# Binding a Nudix Hydrolase Domain: An Annotated Walk-Through

The target is a Nudix hydrolase domain-containing protein from Paenibacillus. Nudix enzymes typically cleave nucleoside diphosphates linked to another chemical group. The binder is a minibinder of 73 residues. Everything below is computed, not measured: the structures are models, and each edit's effect comes from comparing how favorably a structure prediction model rates the interface with and without it.

Target sequence: MIVTLHESGWPEPGMGLKYVVIVMKQGEDWILVRHRERSTWEFAGGHIEAGESPDEAAARELYEETGVEAYKLYPLGVYSVRSEEVPASYGMLYFAAVDKFGPLPPYEMEEIRRFREIPEAVTYPGIYPTLIARVTEYTKQLS

Starting binder sequence: QYEFTDAGANRLAKFYAELALKGKIRVDVELILPRPGEPTIAYSFIWEDGKIRVEKYRNDVLIKSWEYDPAAQ

Structure prediction before any mutation:
Amino acid sequence: MIVTLHESGWPEPGMGLKYVVIVMKQGEDWILVRHRERSTWEFAGGHIEAGESPDEAAARELYEETGVEAYKLYPLGVYSVRSEEVPASYGMLYFAAVDKFGPLPPYEMEEIRRFREIPEAVTYPGIYPTLIARVTEYTKQLS
Amino acid sequence: QYEFTDAGANRLAKFYAELALKGKIRVDVELILPRPGEPTIAYSFIWEDGKIRVEKYRNDVLIKSWEYDPAAQ
């Protein structure tokens, strides 16, 4: 599995973005969610729906999966994922600095939790290290 | 070419207004567009008085504002 961060940071013409991933933090804590049918932790995200921009998808997934009400959102750029089994697909990476959560909405996530350190049992262990490194680098520049 | 515009901000404002009306929740969101070598553009979205107030900033200076009123749609 090969995960690549693209240098431009913005989608280019003809690039088909399929999903968004939002790496959420509150202070120094990482915010992850757990699907009710899984035992693994994941960052908020999902597929971009027809007629939806990446930013609209990010706003929708953030609400649906975490119930967040107050936050700052930073588009960090395009990433791609490729393996021997799957052709390259493209997503938009966001960082979200959370101020306030509301109630968890009654969709597919069972639990939202704060982690000082990323848990071992994550849903996408082959992807997350690259995304976490990018967010960690970016958040150092903010401080 | 992907670029976040005032029209895109208004579509987000519609989404946030619908959320606030449905769920009676707060909305206080800022979208910050990093632009290497260029001024930073940001949009804030705040639910107040039955509307979303949208404010556009360039390097933390307010340059444009409007409201999205879901009751006027």

The site combines several surfaces. A target helix running from Pro54 to Tyr63 offers acidic residues (Asp55, Glu56) beside small and aromatic ones (Ala59, Tyr63). Next to it lies an exposed strand, Glu69 to Pro75. Loops contribute Trp10, Pro11 and Gly51, and Tyr138 sits on a helix near the end of the chain.

The starting binder meets this site with three elements. Its N-terminal loop places Tyr2 and Phe4 near Asp55. Its first helix lays Arg11, Leu12, Phe15, Tyr16 and Leu19 along the target helix. Its first strand, Asp28 to Leu33, pairs with the target strand through backbone hydrogen bonds. In each section below, a mutant is compared with the parent, meaning the best design so far.

## Tyr16Val

Tyr16Val is likely, relative to the parent, strongly detrimental to binding the target. Tyr16, on the binder's first helix, rests against the target's Ala59 and hydrogen-bonds to its Tyr71. The model does not place Val16 with confidence, so its new contacts cannot be read. A plausible reason for the drop is that valine has no hydroxyl with which to replace the hydrogen bond. The parent is unchanged.

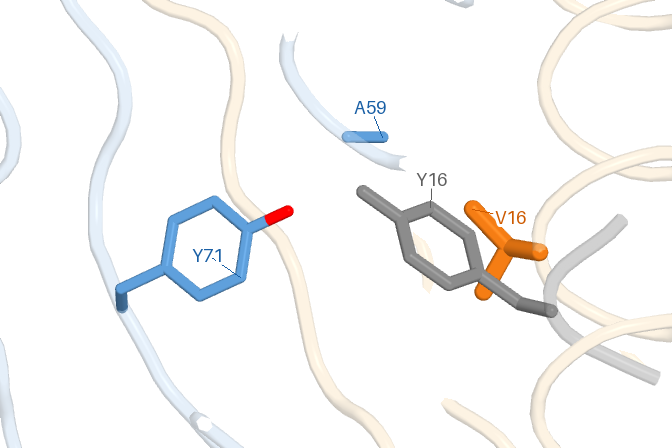
Tyr16Val, with the old side chain in gray, the new one in orange, and the target's Ala59 and Tyr71 in blue. In every panel, a dashed line is a polar contact in that particular model; the text follows the consensus of the predictions, so the two can differ.

## Tyr2Val/Ile25Val/Glu30Met/Leu33Gly

By the model's reckoning, the Tyr2Val/Ile25Val/Glu30Met/Leu33Gly mutant is a far weaker binder than the parent. In the N-terminal loop, Val2 still touches the target's Trp10 and Pro11 but loses the hydrogen bond to Asp55. Val25 keeps Glu69 and gives up Tyr63, while Gly33 no longer reaches Pro75. Met30 retains its backbone pairing with Tyr71 and Leu73. Elsewhere, binder Arg35 gains Trp10 and Phe4 loses Asp55. The smaller side chains probably leave less surface buried, but the four edits cannot be separated. The parent stays.

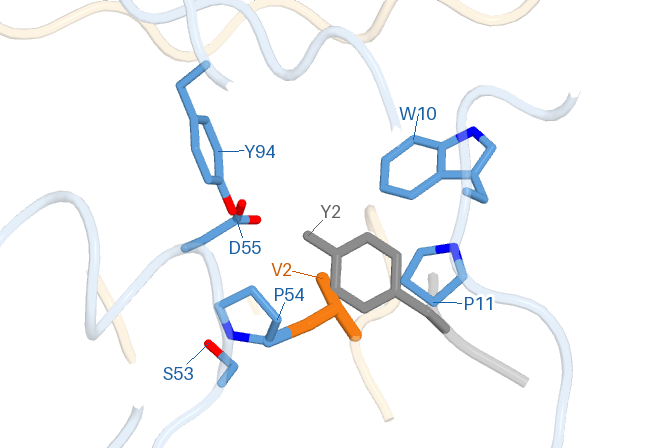
Tyr2Val, shown with the target's Trp10, Pro11, Ser53, Pro54, Asp55 and Tyr94.

## Arg11Asn

Arg11Asn on the binder: predicted binding far down versus the parent. Arg11, on the first helix, forms a salt bridge with the target's Glu56, and its side chain also hydrogen-bonds to the backbone of Gly51. Asn11 makes only marginal contact with Glu56. Asparagine is shorter and uncharged, which likely explains why neither interaction survives. Arg11 remains in the parent.

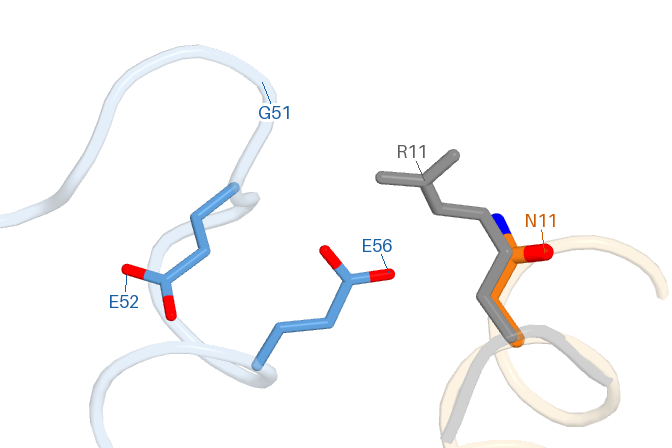
Arg11Asn, shown with the target's Gly51, Glu52 and Glu56.

## Gly23Lys

The Gly23Lys mutant is predicted to show stronger binding than the parent. Gly23, at the end of the first helix, has no lasting contact with the target. Lys23 lies against Tyr63 and hydrogen-bonds to Tyr107. The likely benefit is that a long side chain with a polar end can use both tyrosines, where glycine has no side chain to offer. Lys23 is carried forward into the new parent.

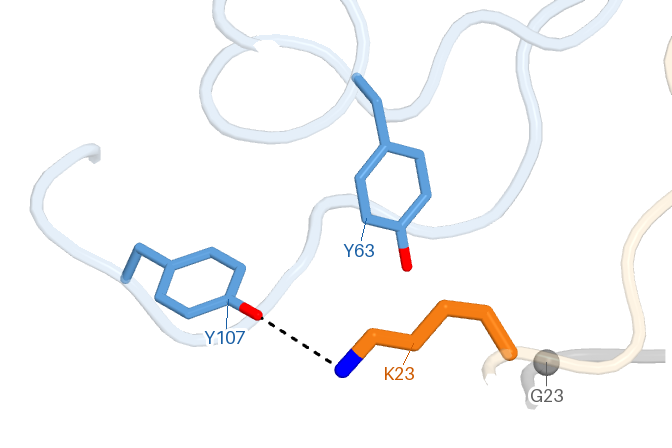
Gly23Lys, shown with the target's Tyr63 and Tyr107.

## Ile32Ser

Ile32Ser is likely, relative to the parent, close to neutral for binding the target. On the binder's first strand, Ile32 contacts Lys72 and Tyr74 and pairs through its backbone with Leu73. Ser32 keeps that pairing and Tyr74, losing only Lys72. Nearby, Tyr2 and Leu31 gain contact with Asp55 as Phe4 loses it. The preserved backbone pairing may be why the smaller, polar side chain costs little. The parent keeps Ile32.

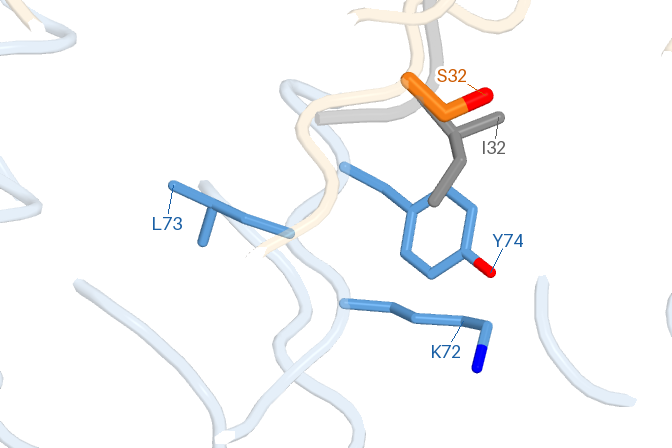
Ile32Ser, shown with the target's Lys72, Leu73 and Tyr74.

## Arg26Ile

By the model's reckoning, the Arg26Ile mutant is about as good a binder as the parent. Arg26, in the loop before the strand, sits near the target's Lys100, and both carry positive charge. Ile26 removes that clash of charges and settles against Glu69 and Lys100. The relief one might expect does not show up as a gain, and the contacts do not say why. Arg26 stays.

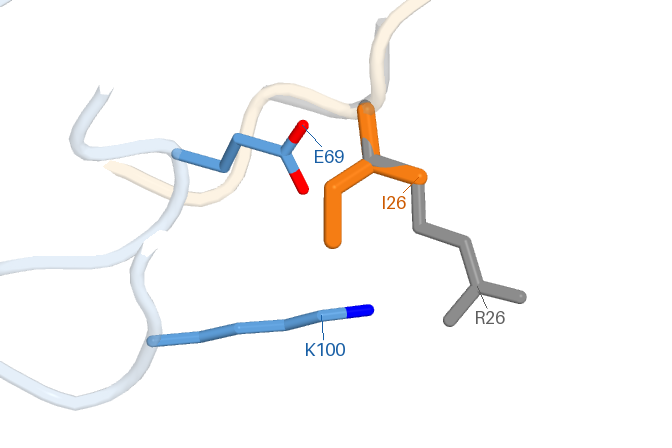
Arg26Ile, shown with the target's Glu69 and Lys100.

## Ile32Pro

Ile32Pro on the binder: predicted binding far down versus the parent. This is the strand position already tried with serine. Pro32 loses the backbone pairing with Leu73 along with Lys72 and Tyr74, and touches Pro75 instead. Other contacts go too: Ile25 with Tyr63, Asp28 with Ala70, and Pro34 with Tyr138. Proline has no backbone N–H to give to a hydrogen bond, which probably disrupts the strand pairing that serine preserves. The parent is unchanged.

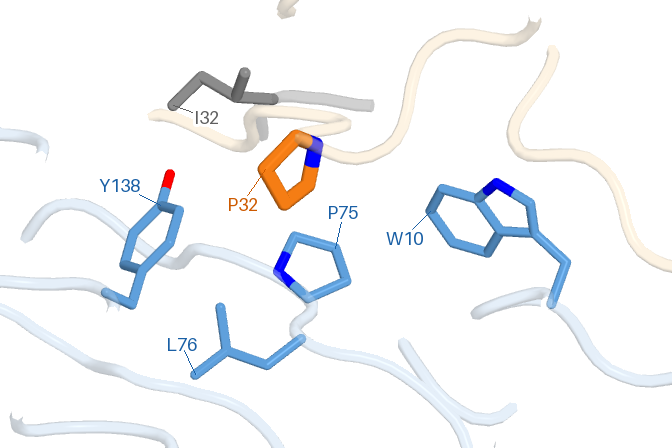
Ile32Pro, with the old binder laid onto the new pose, shown with the target's Trp10, Pro75, Leu76 and Tyr138.

## Glu3Leu/Leu12Ile/Ile25Gln/Glu30Ile

The Glu3Leu/Leu12Ile/Ile25Gln/Glu30Ile mutant is predicted to show far weaker binding than the parent. Yet the edited positions look much as before. Residue 3 has no lasting target contact either way, Ile12 keeps Asp55 and Glu56, and Gln25 keeps Tyr63 and Glu69. Ile30 holds its backbone pairing and adds Lys72. The one listed loss is Arg11's hydrogen bond to the backbone of Gly51, which seems too little to account for so large a drop. No single edit can be blamed, and the parent stands.

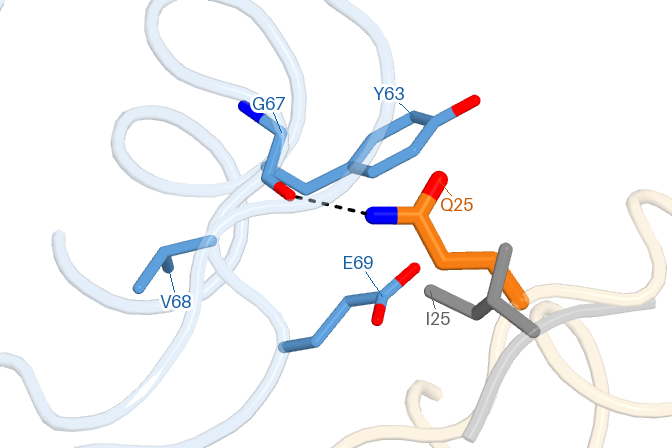
Ile25Gln, shown with the target's Tyr63, Gly67, Val68 and Glu69.

## Arg11Ile

Arg11Ile is likely, relative to the parent, detrimental to binding the target. Ile11 still touches Glu56, but the salt bridge to it and the hydrogen bond to the Gly51 backbone are both gone. A nonpolar side chain cannot supply either, so contact alone seems a poor substitute for charge beside this acidic residue. That agrees with the earlier loss on changing Arg11 to asparagine. Arg11 stays.

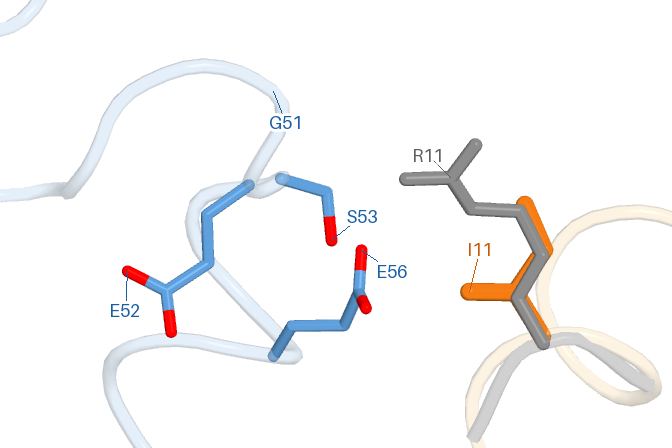
Arg11Ile, shown with the target's Gly51, Glu52, Ser53 and Glu56.

## Glu30Met

By the model's reckoning, the Glu30Met mutant is about as good a binder as the parent. Glu30, in the middle of the binder strand, meets the target through backbone hydrogen bonds with Tyr71 and Leu73. Met30 makes the same ones. With the backbone doing the work here, swapping a charged side chain for a nonpolar one probably matters little. The parent keeps Glu30.

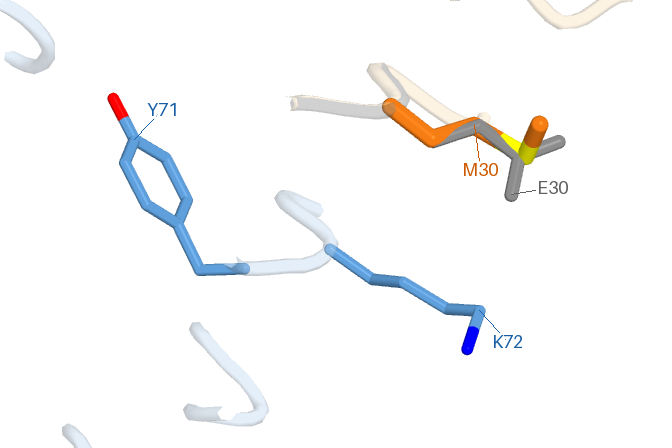
Glu30Met, shown with the target's Tyr71 and Lys72.

## Tyr2Arg/Lys23Ser/Glu30Asn/Pro34Arg

Tyr2Arg/Lys23Ser/Glu30Asn/Pro34Arg on the binder: predicted binding down versus the parent. In this parent, Tyr2 contacts Trp10, Pro75 and Met92 and hydrogen-bonds to Asp55; Arg2 keeps only Trp10. Ser23 hydrogen-bonds to Tyr63 but loses Tyr107. Asn30 keeps its backbone pairing and adds Lys72, while Arg34 trades Pro75 and Tyr138 for Leu142. The losses at positions 2 and 23 may outweigh the gains, though the edits cannot be told apart. The parent is unchanged.

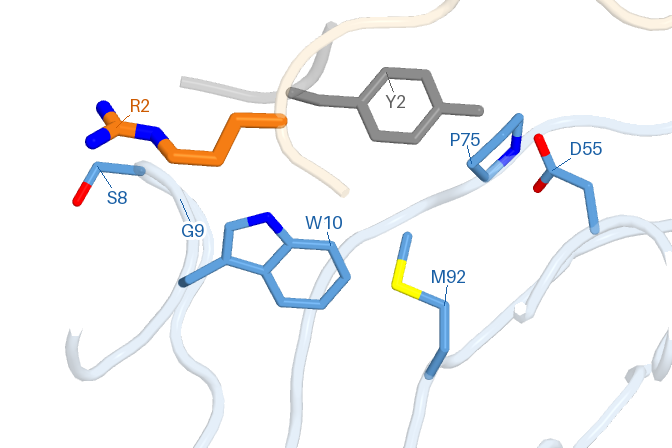
Tyr2Arg, shown with the target's Ser8, Gly9, Trp10, Asp55, Pro75 and Met92.

## Lys23Ile

The Lys23Ile mutant is predicted to show far weaker binding than the parent. Ile23 still rests on Tyr63 but drops the hydrogen bond to Tyr107, and Asp28 loses its contact with Ala70. Isoleucine has no polar group to hydrogen-bond with, which suggests that the lysine's polar end matters as well as its bulk. Lys23 stays.

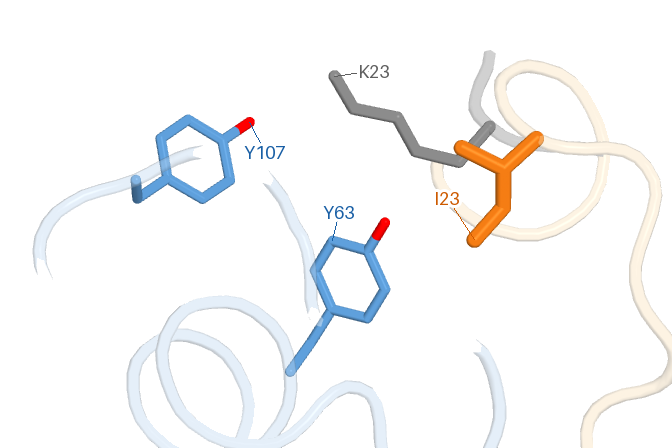
Lys23Ile, shown with the target's Tyr63 and Tyr107.

## Val27Thr

Val27Thr is likely, relative to the parent, detrimental to binding the target. Val27, just before the strand, only grazes Glu69, whereas Thr27 contacts it more fully. Against that, Lys23 loses its contact with Tyr63. This indirect loss may contribute, but the contacts at position 27 itself do not explain the result. Val27 stays.

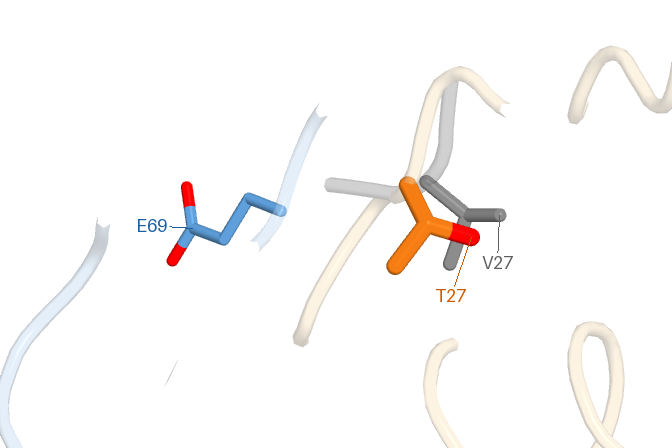
Val27Thr, shown with the target's Glu69.

## Tyr2Phe/Tyr16Glu/Leu31Phe/Pro34Ala

By the model's reckoning, the Tyr2Phe/Tyr16Glu/Leu31Phe/Pro34Ala mutant is a far weaker binder than the parent. Phe2 loses the hydrogen bond to Asp55 and only skims Pro11, Ser53 and Asp55. Glu16 loses Tyr71 and most of its contact with Ala59. Phe31 exchanges Pro75 for Asp55, and Ala34 hydrogen-bonds to Tyr138 through its backbone. Val27 gains Glu69, but Phe4, Arg11 and Asp28 lose Asp55, Glu56 and Ala70 respectively. Losing two tyrosine hydroxyls probably hurts, though the shares remain unknown. The parent stands.

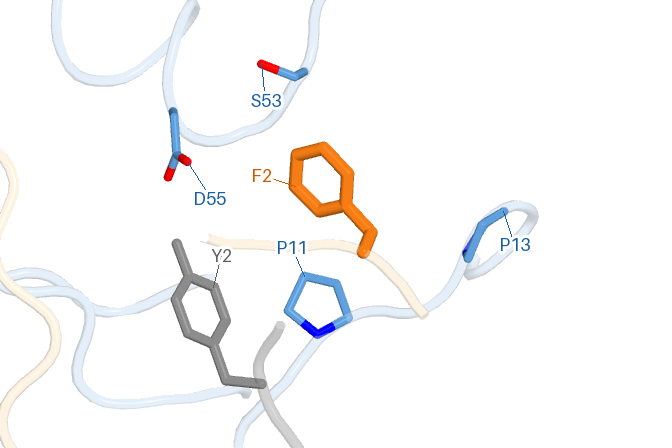
Tyr2Phe, with the old binder laid onto the new pose, shown with the target's Pro11, Pro13, Ser53 and Asp55.

## Phe4His/Val27Ile/Asp28Ser/Pro34Tyr

Phe4His/Val27Ile/Asp28Ser/Pro34Tyr on the binder: predicted binding up versus the parent. His4 reaches Trp10 and Pro75 and hydrogen-bonds to Asp55, which Phe4 merely touched. Ile27 still grazes Glu69. Ser28 keeps its backbone pairing with Glu69 and Tyr71 but loses Ala70. Tyr34 spreads over Tyr138, Gln141 and Leu142, with hydrogen bonds to Tyr138 from its backbone and to the Gln141 backbone from its side chain. Glu30 also gains Lys72, and Arg35 gains Trp10. The added polar and aromatic contacts plausibly help, but no edit is isolated. All four are carried forward alongside Lys23.

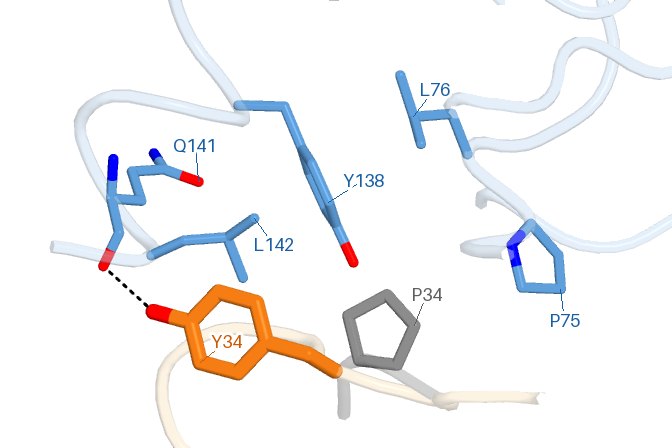
Pro34Tyr, shown with the target's Pro75, Leu76, Tyr138, Gln141 and Leu142.

## Tyr2Arg/Ile27Val/Val29Arg/Leu31Ile

The Tyr2Arg/Ile27Val/Val29Arg/Leu31Ile mutant is predicted to show far weaker binding than the parent. Tyr2 now contacts Pro11 and Pro54 and hydrogen-bonds to Asp55; Arg2 only brushes Trp10. Val27 grazes Glu69 and Ala70. Arg29 and Ile31 gain backbone hydrogen bonds with Tyr71 and Leu73, but Ser28 loses both of its own, with Glu69 and Tyr71. Disturbed strand pairing is a likely contributor, though Tyr2Arg may be another. The parent is unchanged.

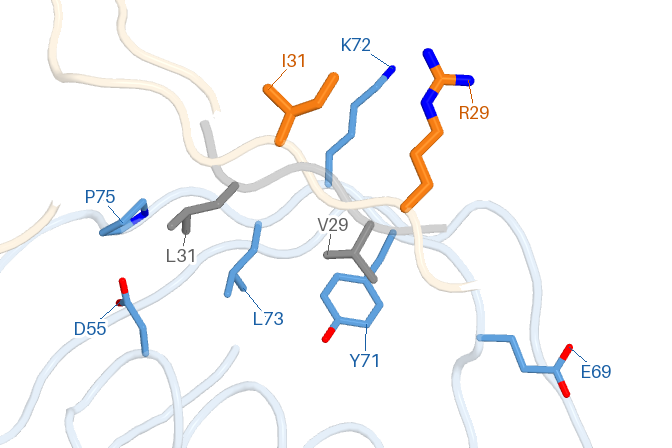
Leu31Ile and Val29Arg, shown with the target's Asp55, Glu69, Tyr71, Lys72, Leu73 and Pro75.

## His4Phe/Ile27Pro/Ser28Arg/Tyr34Arg

His4Phe/Ile27Pro/Ser28Arg/Tyr34Arg is likely, relative to the parent, close to neutral for binding the target. Phe4 loses Trp10, Pro75 and the hydrogen bond to Asp55. Pro27 grazes Glu69 as before. Arg28 keeps its backbone pairing, adds Ala70 and forms a salt bridge with Asp99. Arg34 retains only Leu142. Nearby, Tyr2 trades Pro54 for contact with Asp55 and Pro75, and Leu33 trades Pro75 for Trp10. The new salt bridge may offset losses elsewhere. The parent stays.

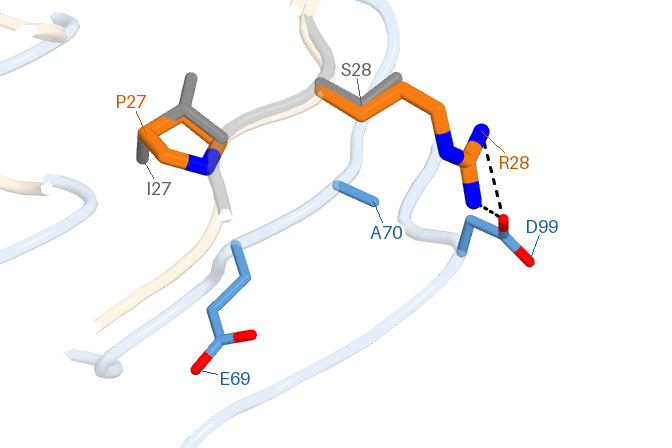
Ser28Arg and Ile27Pro, shown with the target's Glu69, Ala70 and Asp99.

## The resulting design

The best design carries Phe4His, Gly23Lys, Val27Ile, Asp28Ser and Pro34Tyr, and is predicted to bind far better than the starting binder. Whether it binds in reality is unknown.

Final binder sequence: QYEHTDAGANRLAKFYAELALKKKIRISVELILYRPGEPTIAYSFIWEDGKIRVEKYRNDVLIKSWEYDPAAQ

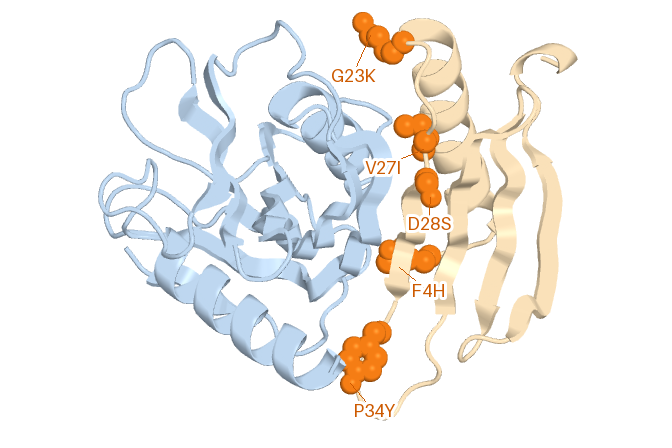
The whole final complex, with the target in pale blue, the binder in pale orange, and the side chains that differ from the start as orange spheres.

## What this target wants from a binder

The predictions favor a binder helix with a positive charge near Glu56 and a tyrosine near Ala59 and Tyr71. Arg11 fills the first role, and neither asparagine nor isoleucine replaces it. Tyr16 fills the second: valine alone fails, and glutamate fails in company. At the helix end, position 23 favors a long side chain with a polar end near Tyr63 and Tyr107. Lysine beats both glycine and isoleucine, although in the final model only its contact with Tyr63 remains.

Along the target strand, backbone pairing appears to matter more than some of the side chains. Ile32 tolerates serine but not proline, and Glu30 tolerates methionine. Position 27 is less clear: threonine lowers the prediction, while proline is tolerated alongside other edits.

In the N-terminal loop, Tyr2 looks worth keeping for its hydrogen bond to Asp55. Every mutant that replaces it is predicted to do worse, but always with other edits present. His4 and Tyr34 arrive in a favorable group, yet a group that replaces both is roughly neutral, so their individual value is unsettled.

What the predictions advise against is proline at position 32, loss of the charge at position 11, and loss of the tyrosine at position 16.